# Minibinder mutations against a Vibrio DUF3081 domain-containing protein

The target was a DUF3081 domain-containing protein from Vibrio.

Target sequence: MRKHRLVTRDFLRIFDLVSTQGTNTEGVRELSGIRAWNDYDGYTCWLSYKDLDVTLMFHGNLEVRCEHDDTMNEFYALCESMSLVDSSAE

Starting binder: NEDEVDYLASHMARKFRRKIKGRKLSPDEVGQIAIQTALEVIEEEELDDEEFVQRILEEYFSIVEEILQ

Modelled complex:
Amino acid sequence: MRKHRLVTRDFLRIFDLVSTQGTNTEGVRELSGIRAWNDYDGYTCWLSYKDLDVTLMFHGNLEVRCEHDDTMNEFYALCESMSLVDSSAE
Amino acid sequence: NEDEVDYLASHMARKFRRKIKGRKLSPDEVGQIAIQTALEVIEEEELDDEEFVQRILEEYFSIVEEILQ
Repeated sequence: MRKHRLVTRDFLRIFDLVSTQGTNTEGVRELSGIRAWNDYDGYTCWLSYKDLDVTLMFHGNLEVRCEHDDTMNEFYALCESMSLVDSSAE
Repeated sequence: NEDEVDYLASHMARKFRRKIKGRKLSPDEVGQIAIQTALEVIEEEELDDEEFVQRILEEYFSIVEEILQ
């Protein structure tokens, strides 16, 4: 089982794609099941996919919360299929 | 290289500042410009070292927050 870590560049690429091409419903953009939105009182960006939640705080690193490992694997495979993340060399 | 991190983060921040200068932008629009500017520089400079890029982005977004205060 490989260790996967979403890095800030990947987050930004995914967030940008979903925000520019996703369907907007009350400030939440959605593309291929990935949802993206911002919080207004801070520089916090959110992505969600099923039970996976990813938060980027401009002061800090990414925070990832996911109840099921299968969801994380699905998410990364989806992003690779959209050419938003590099294939792992490992 | 800390000097290169500082240089590239400052470069991104200067581009960001120029793009928002004199514009009436919503917070959402400003955030999108900040993100798009970072991606633009990463591509232009052909930055592919994940740890190096991570450090640049952390510094850059700290500067962005100061600009927007």

All structures and outcomes here were computed predictions, and no affinity was measured.

## Contacts along binder helices 2 and 3

The first candidate changed the binder's asparagine 1 to aspartate and aspartate 28 to glutamate. Asn1, in a loop, had no steady contact, while Asp28 on helix 2 only grazed target Asn38. By the model, binding was about as likely as for the starting design, which remained the reference, the design on which mutations were built and judged. Glu28 brushed target Asn38 and Tyr40, and Asp1 stayed out of contact. The longer acid apparently found little more to hold.

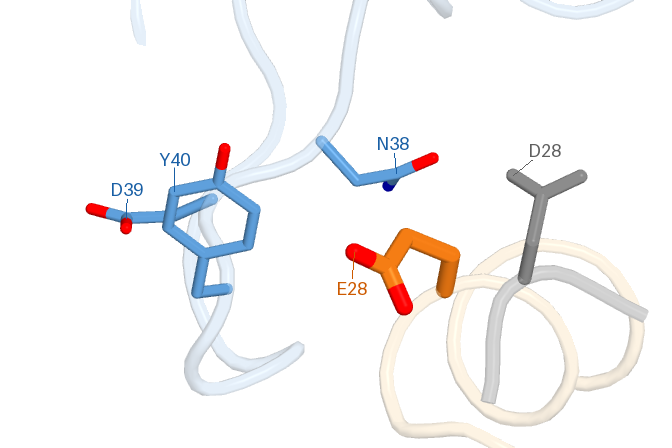
Aspartate 28 to glutamate, with the old side chain in gray, the new one in orange, and target Asn38, Asp39 and Tyr40 in blue. In every panel, a dashed line is a polar contact in that particular model; the text follows the consensus of the predictions, so the two can differ.

Next came glutamine 36 to methionine with isoleucine 42 to arginine, both on helix 2. Gln36 had hydrogen-bonded to target Asp16, and Ile42 had rested against target Arg9. The model made this candidate far less likely to bind and could not place it reliably. Methionine would forfeit the hydrogen bond, and arginine would bring a positive charge up to Arg9, but their effects could not be separated.

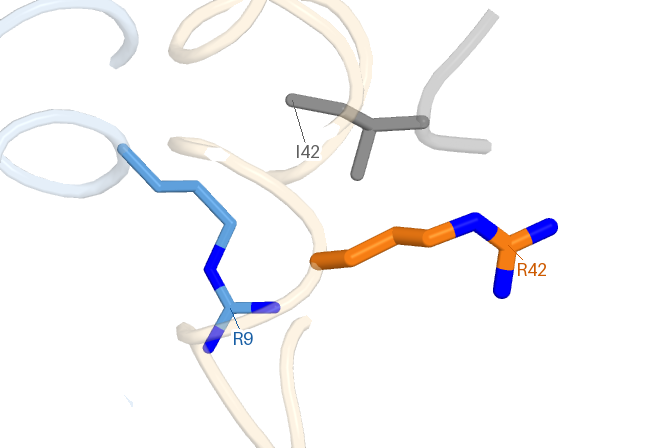
Isoleucine 42 to arginine, overlaid on the reference pose beside target Arg9.

Glutamate 43 to lysine reversed the charge of a helix 2 residue that had no steady partner on the target. The predicted likelihood of binding hardly moved. Lys43 found no lasting contact either, which probably explained the tolerance.

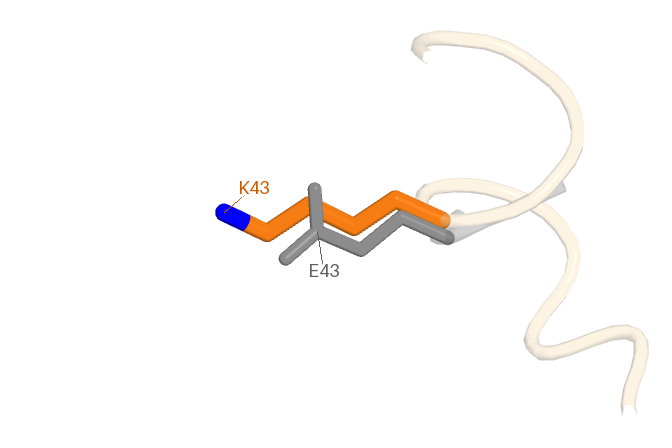
Glutamate 43 to lysine, with no target residue near enough to be drawn.

On helix 3, glutamate 65 to threonine replaced a residue that lay against target Tyr43 and His59 and hydrogen-bonded to the latter. This candidate was about as likely to bind as the reference, by the model. Thr65 kept only the packing against His59, suggesting that the glutamate's other contacts brought little net benefit.

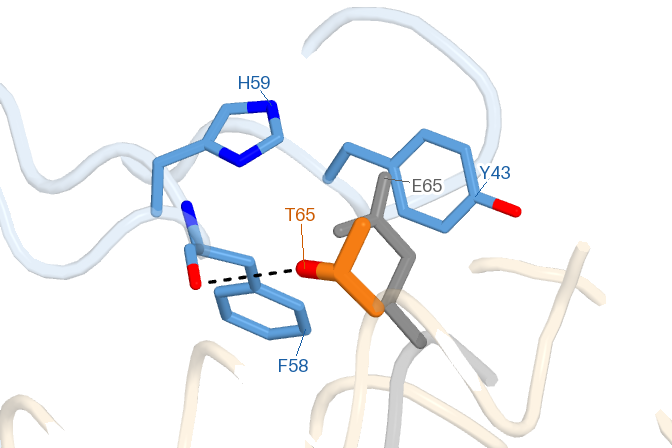
Glutamate 65 to threonine, with target Tyr43, Phe58 and His59.

Aspartate 28 to leucine was paired with isoleucine 42 to glutamine, altering a faint contact with target Asn38 and the packing against target Arg9. Binding became far less likely in the model, and no dependable pose emerged. The pair exchanged a charged side chain for a nonpolar one and a nonpolar one for a polar one; either could have been responsible.

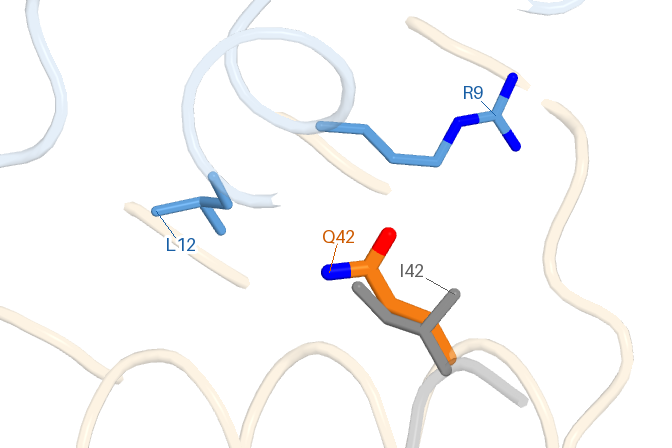
Isoleucine 42 to glutamine, with target Arg9 and Leu12.

Another candidate combined glutamate 50 to tryptophan with glutamine 54 to tyrosine on helix 3. Glu50 had lightly touched target Val7 and Arg9, while Gln54 had hydrogen-bonded to the backbone and side chain of target Thr8. The model judged it far less likely to bind and left its placement uncertain. The large rings may have crowded this region or displaced the bonds to Thr8, though neither was tested alone.

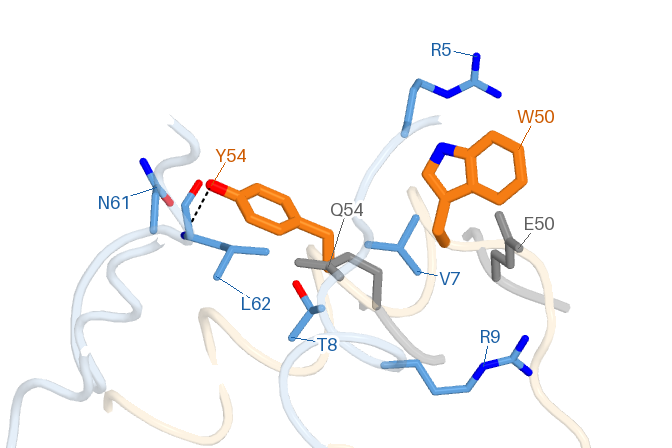
Glutamate 50 to tryptophan and glutamine 54 to tyrosine, near target Val7, Thr8, Arg9, Asn61 and Leu62.

## The target helix around Leu12 and the loop at Tyr43

Leucine 39 to tyrosine enlarged a helix 2 residue nestled against target Leu12, Arg13 and Asp16. Modelled binding was neither clearly more nor less likely. Tyr39 met the same residues, so there seemed to be room for a ring. Nearby, binder Glu43 gained a salt bridge to target Arg9, and binder Ile35 traded target Leu12 for Asn38.

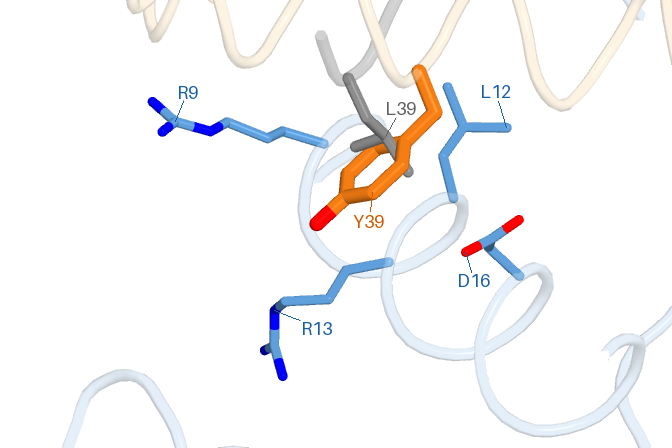
Leucine 39 to tyrosine, with target Arg9, Leu12, Arg13 and Asp16.

Isoleucine 42 to glutamine was then made alone, at the contact with target Arg9. The candidate was less likely to bind, by the model. Gln42 only skimmed target Arg9 and Leu12, suggesting that the hydrocarbon stem of the arginine preferred a nonpolar partner. The loss was smaller than when aspartate 28 to leucine accompanied it, so that mutation had probably added harm.

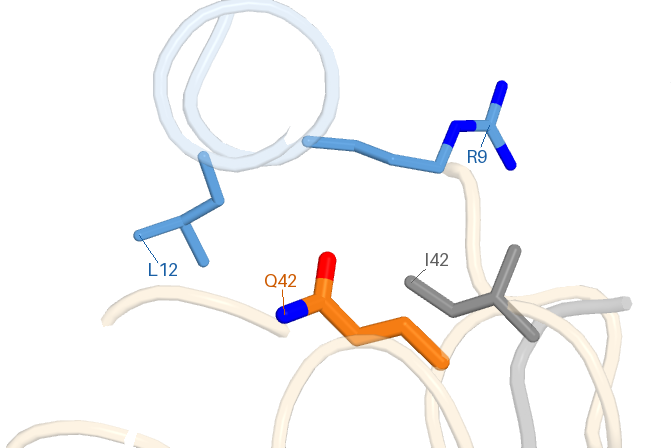
Isoleucine 42 to glutamine as a single mutation, beside target Arg9 and Leu12.

Glutamate 65 to arginine reversed the charge of the residue touching target Tyr43 and His59. By the model, this candidate was more likely to bind, and it became the reference. Arg65 lay against Tyr43 without the hydrogen bond to His59, while binder Gln54 reached target Gly60 and binder Glu58 reached target His59. Since threonine had changed little, removing the acid seemed insufficient. A long, positive side chain may have suited the target loop, which also carried Asp41.

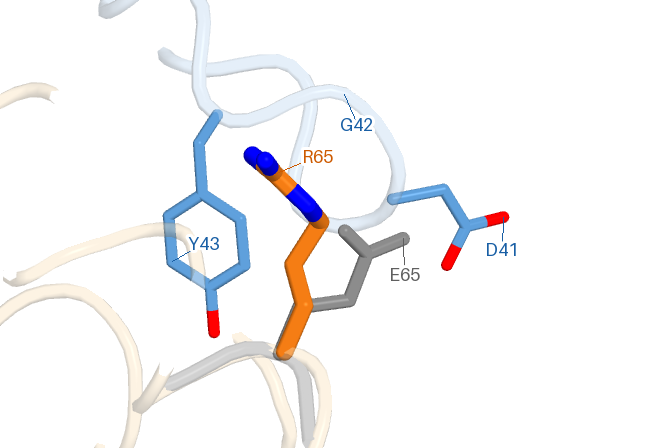
Glutamate 65 to arginine, with the two binders overlaid near target Asp41, Gly42 and Tyr43.

With Arg65 carried forward, isoleucine 42 to valine trimmed the side chain facing target Arg9. The model found binding about equally likely, and the reference kept isoleucine. Val42 still leaned on Arg9, so a smaller branched hydrocarbon appeared sufficient.

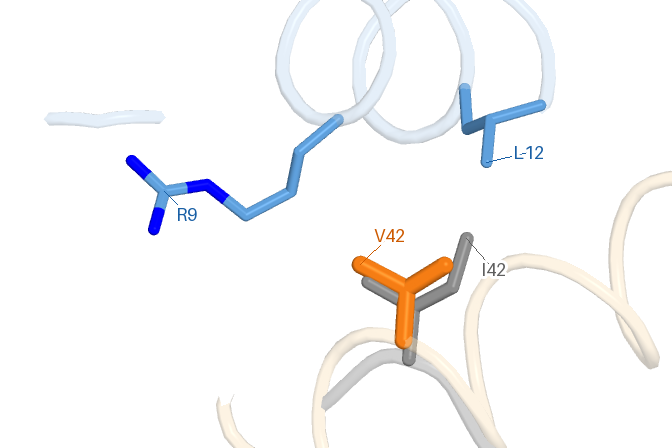
Isoleucine 42 to valine, with target Arg9 and Leu12.

## The target's aromatic patch and its neighbours

Glycine 31 to isoleucine added a side chain at a helix 2 position with no steady target contact. The candidate came out more likely to bind in the model and became the reference. Ile31 packed against target Asn38, Tyr40 and Phe58, and the pose shifted. Among other changes, binder Asp28 gained a hydrogen bond to target Asn38, while binder Glu50 lost one to the backbone of target Thr8. Isoleucine probably filled empty space beside the aromatic rings, and replacing a flexible glycine may also have steadied the helix.

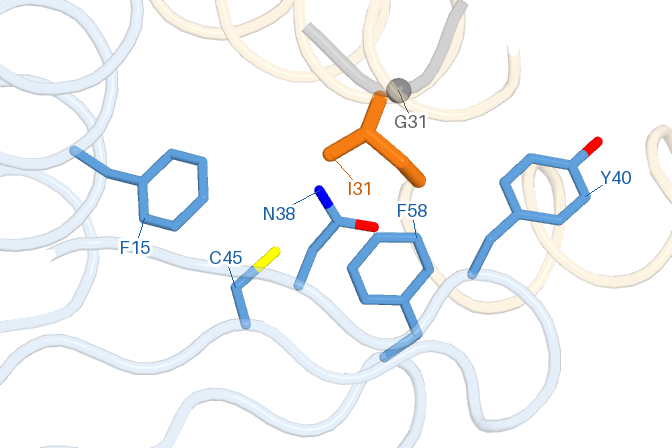
Glycine 31 to isoleucine, among target Phe15, Asn38, Tyr40, Cys45 and Phe58.

Glutamate 58 to aspartate shortened a helix 3 residue in glancing contact with target Phe58, Gly60 and Asn61. This made binding less likely, by the model. Asp58 grazed target His59 and Gly60, and binder Val30, Ile31 and Leu68 all lost contact with target Tyr40. The local contacts did not explain the decline, although aspartate's lower tendency to form helices might have contributed.

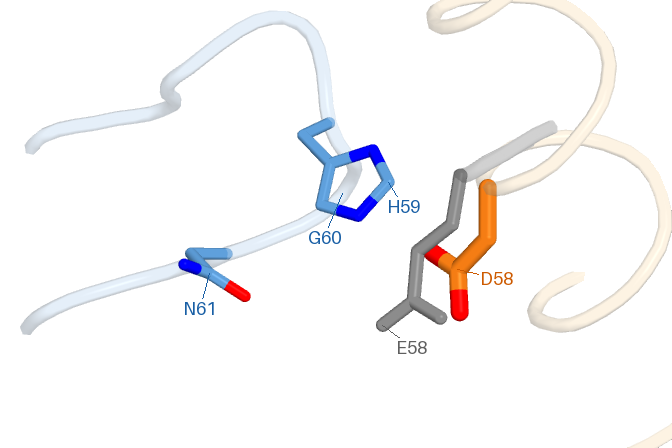
Glutamate 58 to aspartate, with target His59, Gly60 and Asn61.

Isoleucine 42 to valine was tried again at the contact with target Arg9, now with Ile31 present. The modelled chance of binding stayed much the same, and the mutation was not kept. Valine again preserved the packing, consistent with nonpolar character mattering more here than exact size.

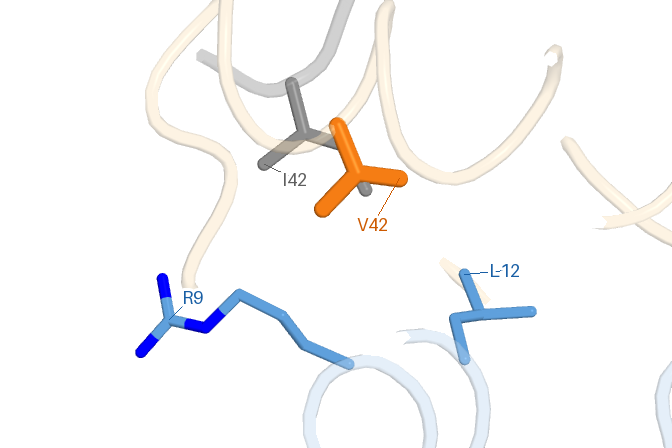
Isoleucine 42 to valine in the binder carrying Ile31, beside target Arg9 and Leu12.

Leucine 39 to glutamate put a charge on the residue lying against target Leu12, Arg13 and Asp16. The model rated this candidate far less likely to bind. Glu39 still touched Leu12 and Arg13, but its negative charge sat close to that of Asp16, and binder Gln36 lost its hydrogen bond to that aspartate. Because the larger tyrosine had been tolerated in the starting design, repulsion and the cost of burying a charge were likelier causes than size.

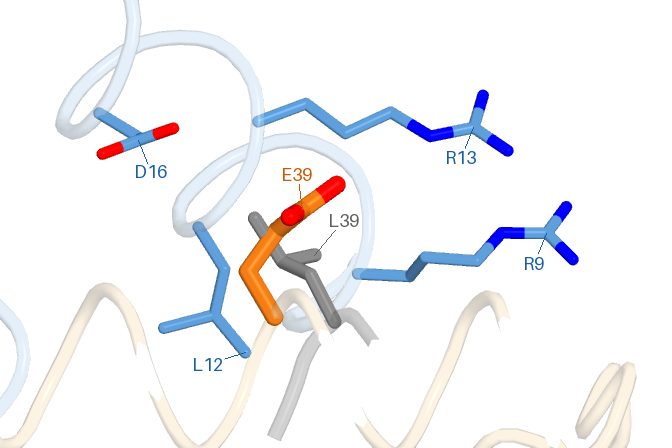
Leucine 39 to glutamate, with target Arg9, Leu12, Arg13 and Asp16.

Isoleucine 31 to phenylalanine came together with glutamate 58 to aspartate. Ile31 had sat against target Asn38, Tyr40 and Phe58, and Glu58 had brushed target Phe58, Gly60 and Asn61. Binding was predicted to be less likely than for the reference. Phe31 met target Phe15, Asn38, Tyr43 and Cys45, Asp58 rested on target His59, and binder Asp28 lost its hydrogen bond to target Asn38. Asp58 had already been unfavorable alone, so the ring could not be assigned the blame.

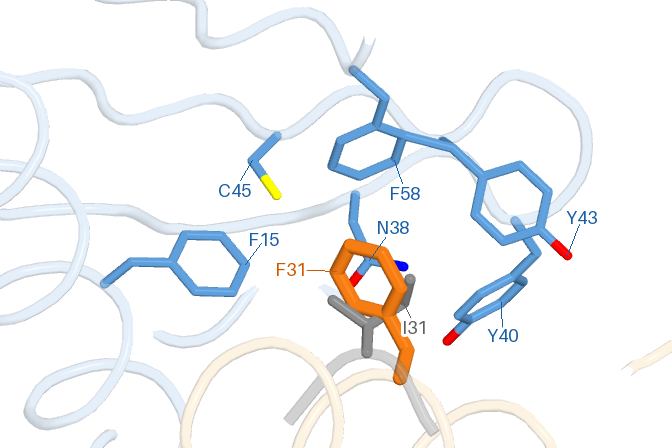
Isoleucine 31 to phenylalanine, among target Phe15, Asn38, Tyr40, Tyr43, Cys45 and Phe58.

## Target Asp16 and Thr8

Glutamine 36 to lysine and glutamine 54 to leucine replaced residues that hydrogen-bonded to target Asp16 and Thr8, respectively. Together they made the candidate more likely to bind, by the model, and it became the reference. Lys36 formed a salt bridge with Asp16, and Leu54 packed against target Thr8 and Gly60. The pose shifted, pairing binder Asp28 with target Arg29 and moving binder Ile31 off target Phe58. Charge pairing, nonpolar packing or both could have helped, as neither mutation was isolated.

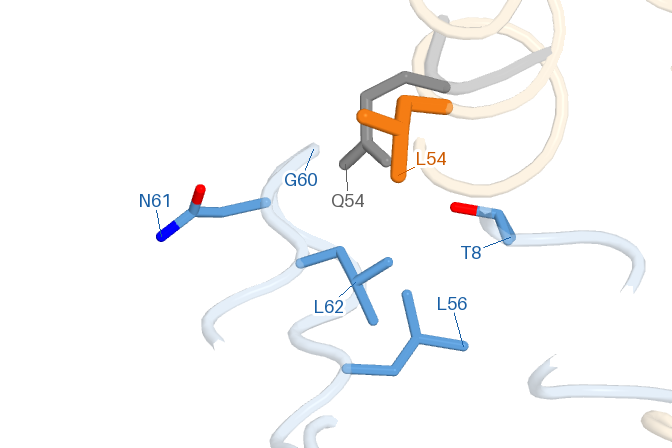
Glutamine 54 to leucine, with the two binders overlaid near target Thr8, Leu56, Gly60, Asn61 and Leu62.

Glutamate 50 to lysine altered a residue that by now packed against target Val7 and Thr8 and hydrogen-bonded to both the backbone and side chain of Thr8. In the model, the candidate was far less likely to bind, and it was set aside. Lys50 retained only the contact with Val7, and the salt bridge between binder Asp28 and target Arg29 also disappeared. The likely reason was that lysine could not accept hydrogen bonds at the start of the target helix, where exposed backbone NH groups generally favor an acid.

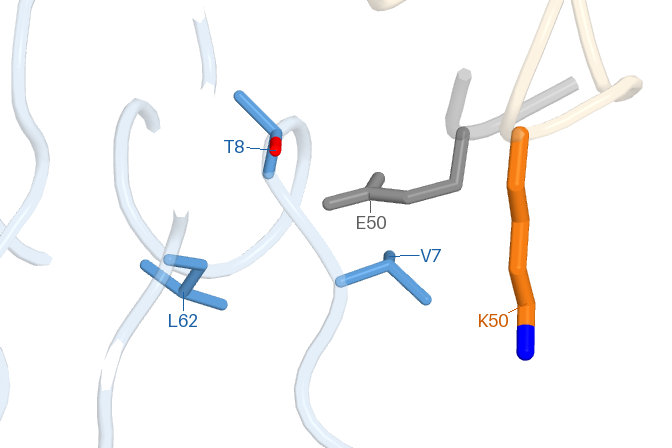
Glutamate 50 to lysine, with target Val7, Thr8 and Leu62.

## The whole interface

The best design carried glycine 31 to isoleucine, glutamine 36 to lysine, glutamine 54 to leucine and glutamate 65 to arginine. By the model, it was far more likely to bind than the starting design.

Final binder: NEDEVDYLASHMARKFRRKIKGRKLSPDEVIQIAIKTALEVIEEEELDDEEFVLRILEEYFSIVREILQ

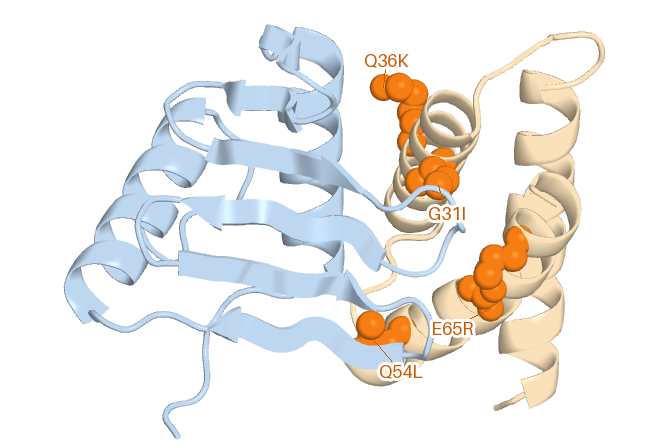
The final complex, with the target in pale blue, the binder in pale orange and the side chains that differ from the start as orange spheres.

The predictions favored a nonpolar face across binder helices 2 and 3. Binder Ile35 covered target Leu12, Phe15, Cys45 and Phe58, with binder Leu57 and Phe61 also meeting that last ring. Position 31 did better with isoleucine than glycine beside target Asn38 and Tyr40. Position 39 accepted leucine or tyrosine against target Leu12 and Arg13, and position 42 accepted isoleucine or valine against target Arg9.

Around that face, the predictions favored glutamate at binder position 50 to accept hydrogen bonds from target Thr8, and arginine at position 65, which ended up lying along target Asp41 to Tyr43 and bonding to the backbone of Gly42. Binder Lys36 and Leu54 were favored as a pair, facing target Asp16 and Thr8. Binder Asp28 and Glu43 supplied salt bridges to target Arg29 and Arg13, although Glu43 had been replaceable in the starting design.

The changes to avoid in the binder, by these predictions, were glutamate at 39, glutamine at 42, lysine at 50, aspartate at 58, and large aromatic rings placed together at 50 and 54.